Nanobody mutations against the Rieske domain of cholesterol 7-desaturase nvd

The target is the Rieske domain of cholesterol 7-desaturase nvd from Hemicentrotus pulcherrimus.

Target sequence: IPLVASQDLVKGDVKYISAVGNEFAVYRGEDGEAYAVDAYCPHLGANMAIGGMVKGNCLTCPFHGWVFEGKEGKCVDIPYQEKGKSVPAQAKVKSWSVIEQNGFVLV

Starting nanobody, numbered sequentially along the chain: QLQLVESGGGLVQAGGSMRLSCAASGTSNVYYMGWHRQAPGKQRELVAKIYGSLTWYDDSVKGRFTISRDNTKNTVYLQMNSLKVEDTAVYYCAAQAEDNPNNTYWGQGTQVTVSS

A model of the two together, with the target as the first chain:
């Protein structure tokens, strides 16, 4: 399913896409790869596609700065939490496998 | 609907400074605003974006450009210092608004030309 044209998703960009019954945050990491995660942060439901910031292959939630990596959707950092502390198991956002073909980002 | 109007572009010598403005008008609250640019023969690139206190900059402009926002006027600014010839491009304002979160609103662009 095409989500966005590749040329419309530039490095550091995050798009909100509502398609096929899902709400996506589709972004291009600083590594040049496209990622798709559920738009809504599992913490308090912030829309990460609207105010989220790209860092590496991760997307930062705009409300409390939780950081989710794009391949599996795992929370990898909570900036106000002690370094080295475990992240709660439910701190995960749904992630889709993404393919970029023929000028489109596909799930 | 949201309308975006860029201003402040023009001709400037290398090493100079320029400030771009983008005023948003319409019936909706603006969540996020940012600047893209497109040089002749190149793909459009994201230059900077701002949401609340969060900012992002492309590596090519870090330390030279500063994005800021006046929430009372729904206006975003791009302060461009230490300009280089390779900064020459059409600069576009972009925004997302509450009334249509799937849609990115674009300005018509303002030309910035940096001469050596």
């Amino acid at each position: 399913i095409p989500l966005v044209a590749s040329q419309d998703l530039v490095k550091g960009d995050v798009k909100y896409i509502s398609a096929v019954g899902n709400e996506f945050a589709v972004y291009r990491g600083e590594d040049g790869e496209a990622y798709a995660v559920d738009a809504y942060c599992p913490h308090l439901g912030a829309n990460m596609a609207i105010g989220g910031m790209v860092k590496g292959n991760c997307l930062t939630c705009p409300f409390h700065g939780w950081v989710f990596e794009g391949k599996e959707g795992k929370c990898v950092d909570i900036p106000y939490q002690e370094k080295g502390k475990s992240v709660p198991a439910q701190a995960k956002v749904k992630s889709w496998s993404v393919i970029e073909q023929n000028g489109f980002v596909l799930v | 609907q949201l309308q975006l109007v860029e201003s402040g572009g023009g001709l400037v010598q290398a090493g100079g400074s320029m400030r771009l403005s983008c005023a948003a008008s319409g019936t909706s609250n603006v969540y996020y605003m940012g600047w893209h640019r497109q040089a002749p023969g190149k793909q459009r690139e994201l230059v900077a974006k701002i949401y609340g206190s969060l900012t992002w900059y492309d590596d090519s402009v870090k330390g030279r450009f500063t994005i800021s926002r006046d929430n009372t006027k729904n206006t975003v600014y791009l302060q461009m210092n230490s300009l280089k010839v390779e900064d020459t491009a059409v600069y576009y304002c972009a925004a997302q608004a509450e009334d249509n979160p799937n849609n990115t609103y674009w300005g018509q662009g303002t030309q910035v030309t940096v001469s050596s």

Every structure and binding outcome described here is a computational prediction, not a measurement.

Problem 1. The starting nanobody is the first incumbent, the design to beat. What does L54V in its CDR2 do?

Solution. It is predicted to weaken binding greatly. Leucine rests against target M53 and P62, whereas the valine variant cannot be placed reliably on the target. The shorter side chain may not span this hydrophobic patch. L54 stays.

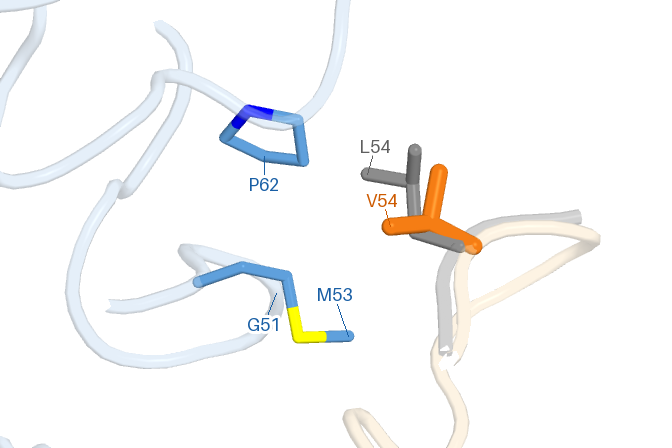
L54V laid onto the incumbent's pose, with the old side chain gray, the new one orange and target G51, M53 and P62 blue. The close-ups each come from a single predicted structure, whose polar contacts are dashed; a bond that most other predictions lack is treated as absent in the text.

Problem 2. How does K49Y in CDR2 fare?

Solution. Predicted affinity is far lower, so K49 remains. Lysine hydrogen-bonds to the backbone of target G52 and lies against target M53. The variant has no dependable pose, perhaps because a rigid ring cannot reproduce the contacts of a slender chain with a polar tip.

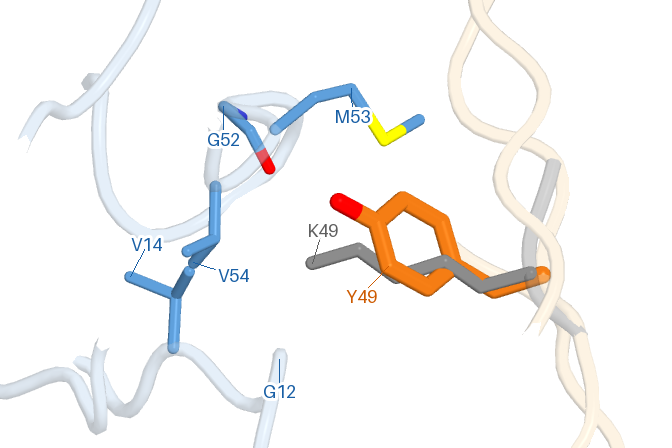
K49Y overlaid on the incumbent's pose, with target G12, V14, G52, M53 and V54.

Problem 3. What follows from Y51H, also in CDR2?

Solution. Predicted affinity is about the same, and the incumbent stands. Tyrosine contacts target G51 and P62; histidine keeps only the former. The proline contact therefore seems dispensable at this position.

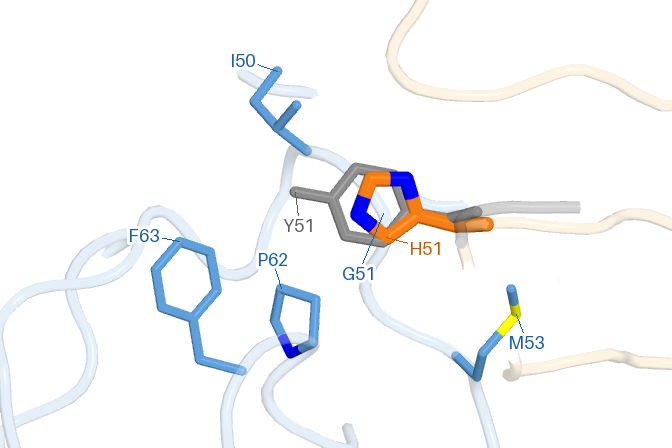
Y51H beside target I50, G51, M53, P62 and F63.

Problem 4. What is the effect of P101E in CDR3?

Solution. This mutation is predicted to weaken binding sharply and is dropped. Proline sits against target Y16, while glutamate yields no credible bound arrangement. Proline may supply both a nonpolar face for the aromatic ring and a restraint on the loop's shape.

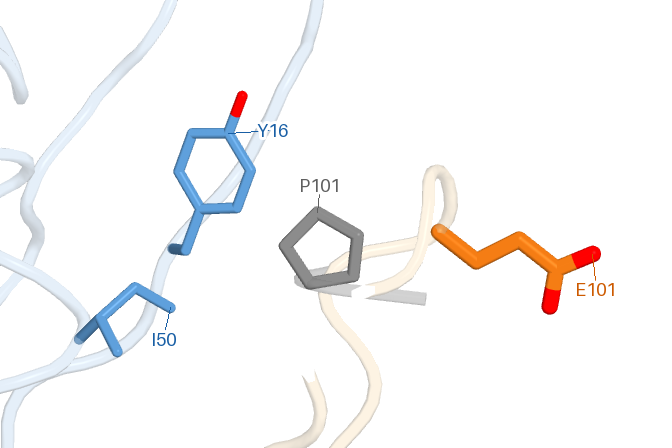
P101E superimposed on the incumbent's pose, near target Y16 and I50.

Problem 5. How does the neighbouring CDR3 mutation N102S compare?

Solution. It is predicted to strengthen binding and joins the incumbent. Asparagine leans on target Y16, whereas serine hydrogen-bonds to that residue's backbone. A short hydroxyl side chain appears to have the reach this target strand calls for.

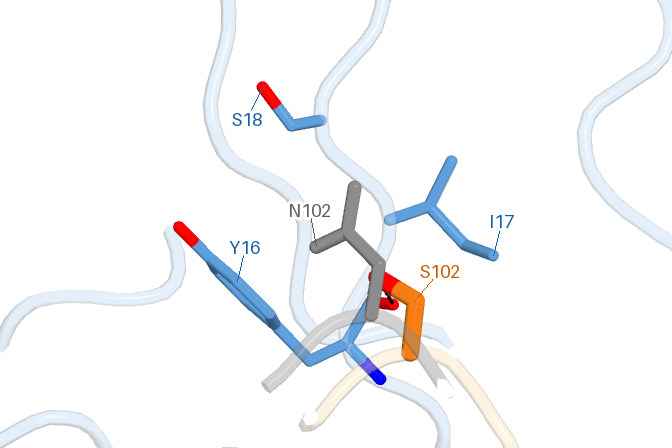
N102S with target Y16, I17 and S18.

Problem 6. With S102 in place, what does D58S in CDR2 do?

Solution. Predicted affinity is lower, so D58 is retained. Aspartate forms a salt bridge with target K11, and serine makes no lasting contact. Leaving that lysine without a partner here plausibly accounts for the cost.

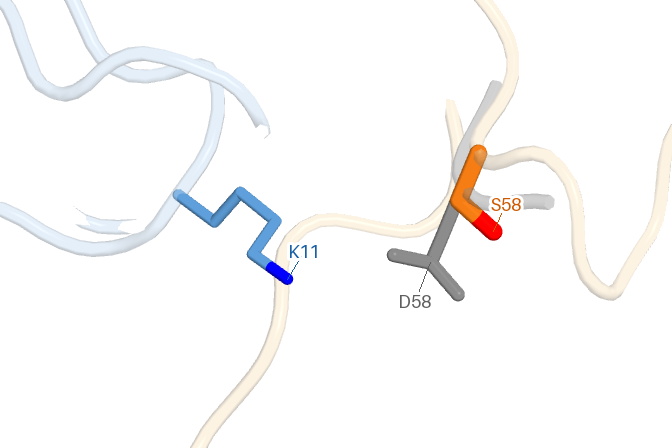
D58S next to target K11.

Problem 7. What happens with L54F in CDR2?

Solution. Binding is predicted to weaken greatly, and leucine stays. Its fit against target M53 and P62 gives way to a complex that cannot be modelled with confidence. Since valine and phenylalanine are both hydrophobic, size and shape probably matter too.

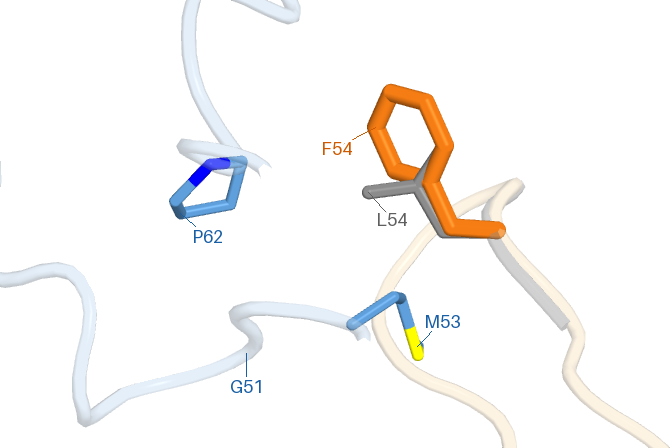
L54F laid onto the incumbent's pose, with target G51, M53 and P62.

Problem 8. How does S102E in CDR3 turn out?

Solution. The variant has lower predicted affinity and is set aside. Glutamate contacts target Y16 and hydrogen-bonds to the backbone of target S18, giving up serine's bond to the Y16 backbone. A bond farther along the strand seems an inadequate replacement.

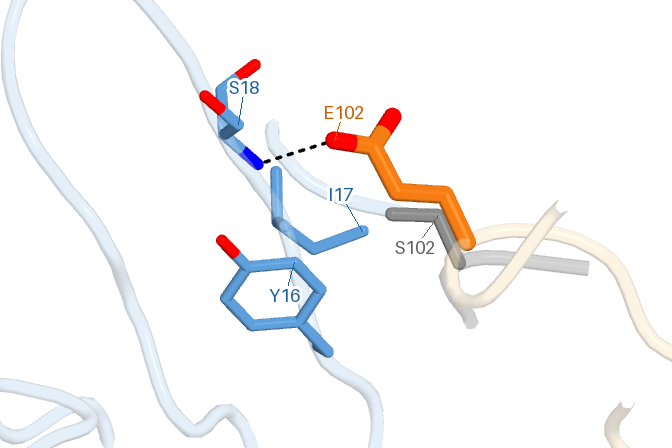
S102E alongside target Y16, I17 and S18.

Problem 9. What does this round's CDR3 mutation, Q96V, do?

Solution. Predicted affinity is higher, and V96 is carried forward with S102. Glutamine only grazes target Y16, A49, I50 and G51, and valine has no persistent target contact. However, binder Y32 gains a hydrogen bond to the backbone of target V14, so the benefit may be indirect, through the positioning of nearby residues.

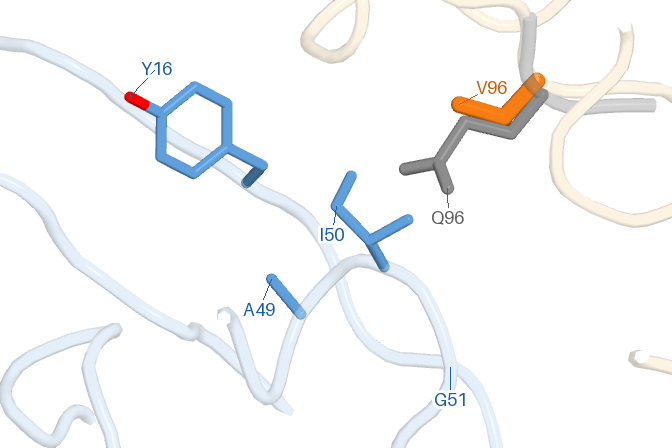
Q96V near target Y16, A49, I50 and G51.

Problem 10. What comes of G52K in the binder's CDR2?

Solution. Predicted affinity hardly changes, so glycine is kept. It has no stable target contact, and lysine merely brushes target F63. Binder framework residue R44 loses a hydrogen bond to the backbone of target Q7, with little apparent net effect.

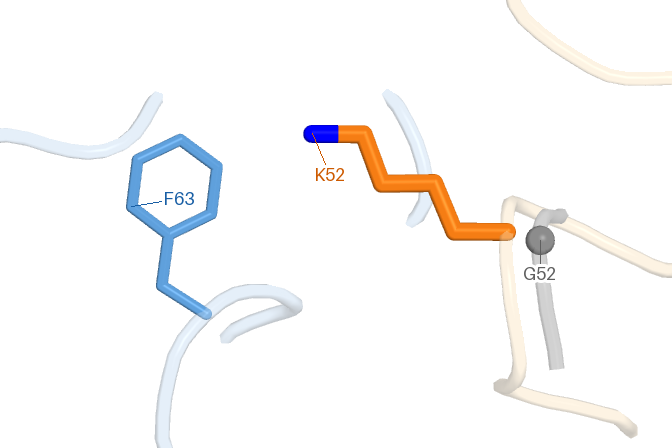
G52K beside target F63.

Problem 11. How does the design respond to T104Y in CDR3?

Solution. The mutation is predicted to weaken binding severely, and T104 remains. Threonine hydrogen-bonds to target K15; with tyrosine, no trustworthy pose emerges. Both carry a hydroxyl, but the ring probably holds it too far out or crowds the strand.

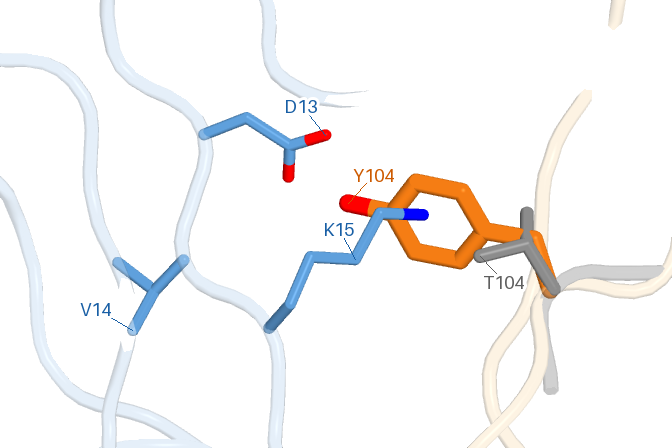
T104Y overlaid on the incumbent's pose, with target D13, V14 and K15.

Problem 12. What does S102V in CDR3 do?

Solution. Predicted affinity is far lower, so serine stays. Valine touches target Y16 but has no hydroxyl to bond with its backbone. Binder P101 gains contact with target I50, while binder Y51 loses it, and binder Y32 and R44 lose their bonds to the backbone of target V14 and Q7. The disturbance seems to spread across the interface.

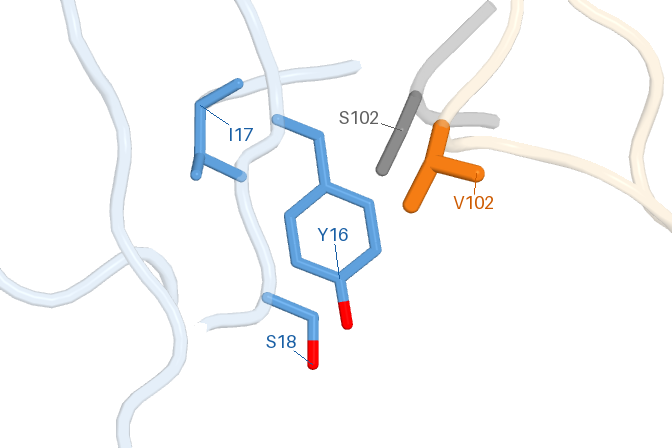
S102V with target Y16, I17 and S18.

Problem 13. How does L54V in CDR2 fare now that the incumbent carries V96 and S102?

Solution. It is again predicted to weaken binding, though less drastically than in the first round, and is dropped. Valine keeps leucine's contact with target M53 but misses target P62, consistent with insufficient reach. Binder Y32 also loses its bond to target V14.

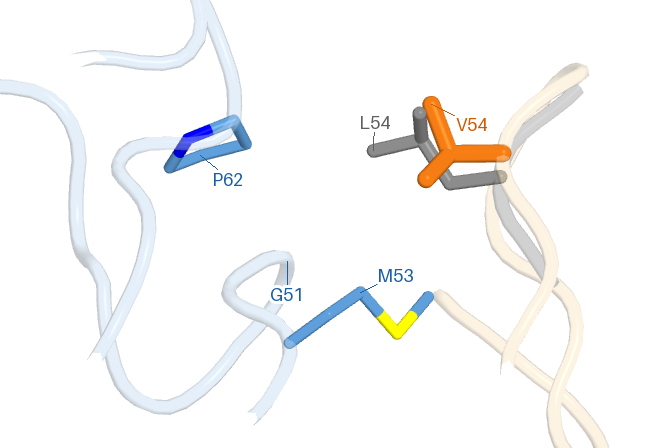
L54V beside target G51, M53 and P62.

Problem 14. What is the effect of Y32Q in CDR1?

Solution. Binding is predicted to strengthen, and Q32 enters the incumbent. Tyrosine bonds to the backbone of target V14 and lies against target I50. Glutamine trades both for a hydrogen bond to the backbone of target G51, suggesting that a flexible amide suits this glycine-containing loop.

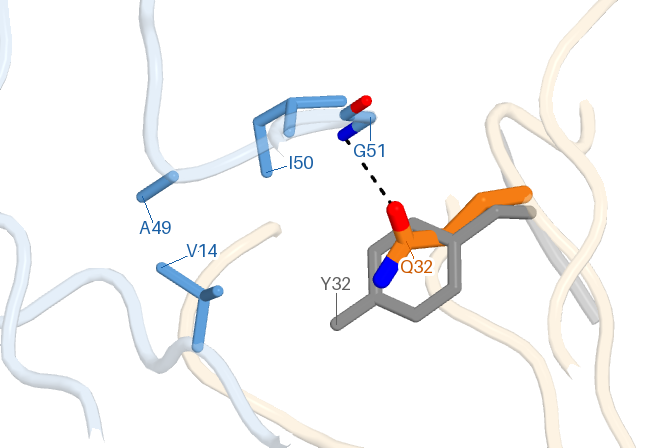
Y32Q among target V14, A49, I50 and G51.

Problem 15. With Q32 in place, what follows from Y51I in CDR2?

Solution. Predicted affinity is much lower, and tyrosine is retained. Its ring contacts target I50, G51 and P62, whereas isoleucine meets target G51 and M53. Binder K49 loses its hold on target G52 and M53, and the bond from binder Q32 shifts from the backbone of target G51 to that of I50. New contacts, from binder W56 to target E30 and binder P101 to target I50, apparently cannot compensate.

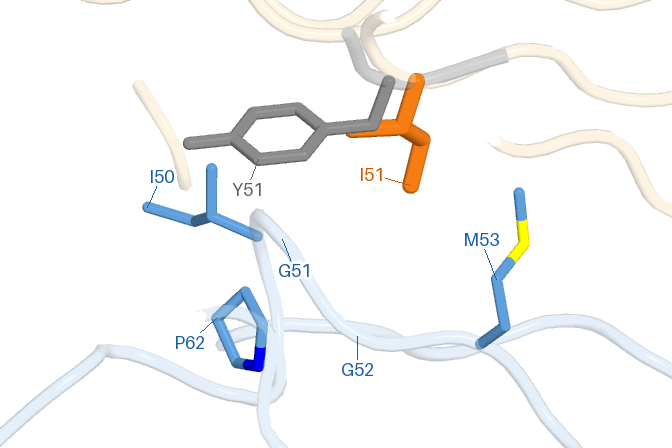
Y51I with target I50, G51, G52, M53 and P62.

Problem 16. And Y51F at the same position?

Solution. Predicted affinity is essentially unchanged, and the incumbent stands. Phenylalanine preserves the contacts with target I50, G51 and P62. Together with the histidine and isoleucine rounds, this suggests that a flat aromatic ring matters more than the hydroxyl.

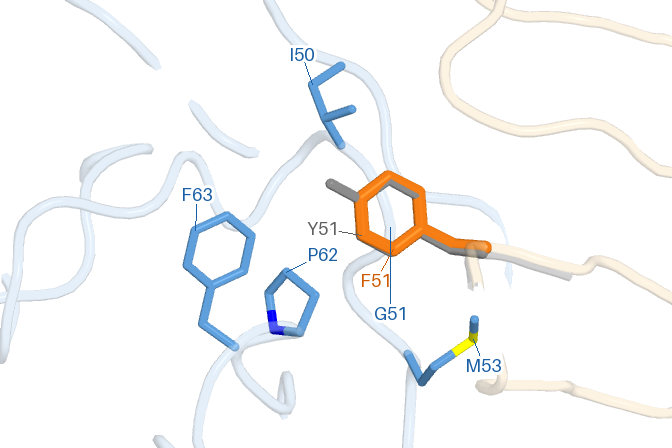
Y51F near target I50, G51, M53, P62 and F63.

Problem 17. What does D58Y in CDR2 do?

Solution. It leaves predicted affinity about level, so D58 stays. The salt bridge to target K11 becomes a glancing contact, which implies that the charge is not essential. The contacts do not clearly explain why tyrosine is tolerated while serine, on an earlier incumbent, is not.

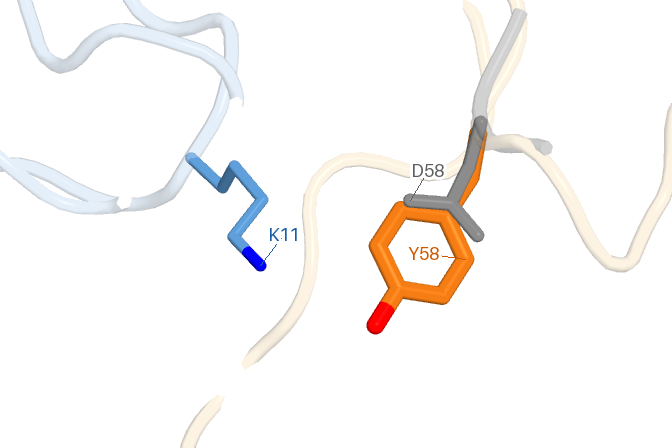
D58Y next to target K11.

Problem 18. How does S102L in CDR3 compare?

Solution. It is predicted to weaken binding and is not kept. Leucine spreads over target Y16, I17 and S18 but forfeits the hydrogen bond to the Y16 backbone. Of the residues tried here, only serine makes that bond, which seems worth more than broader contact.

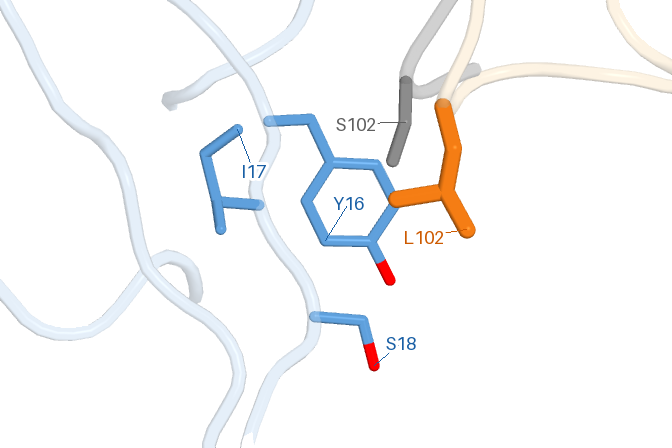
S102L alongside target Y16, I17 and S18.

The best design of the series carries Y32Q, Q96V and N102S. Its predicted affinity is far higher than the starting nanobody's, and its interface is modelled with moderate confidence.

Final sequence: QLQLVESGGGLVQAGGSMRLSCAASGTSNVYQMGWHRQAPGKQRELVAKIYGSLTWYDDSVKGRFTISRDNTKNTVYLQMNSLKVEDTAVYYCAAVAEDNPSNTYWGQGTQVTVSS

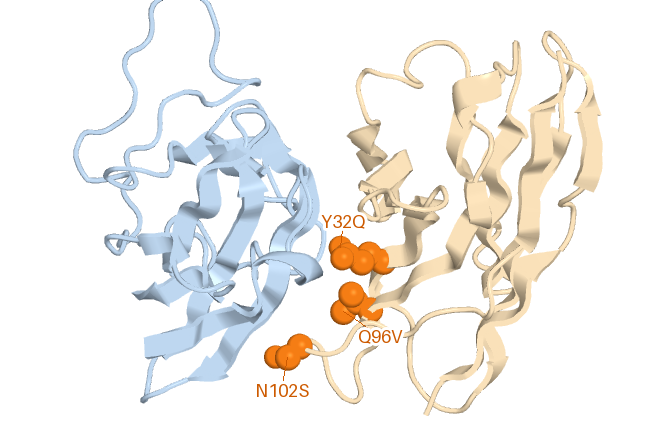
The final complex, with the target pale blue, the binder pale orange and the side chains changed by Y32Q, Q96V and N102S as orange spheres.

Against this target, the predictions favor polar side chains that reach its backbone: binder Q32 to target G51, K49 to target G52, and S102 to target Y16. Along the strand bearing Y16, they also favor proline at binder position 101 against that residue and threonine at 104 bonded to target K15. Valine is preferred to glutamine at binder position 96, apparently indirectly.

Around target I50, G51, M53 and P62, the predictions favor an aromatic ring at binder position 51 and leucine at 54. Binder position 58 accepts aspartate or tyrosine, and 52 glycine or lysine. The binder changes they argue against are tyrosine at 49 or 104, isoleucine at 51, valine or phenylalanine at 54, serine at 58, glutamate at 101, and larger or nonpolar replacements for serine at 102.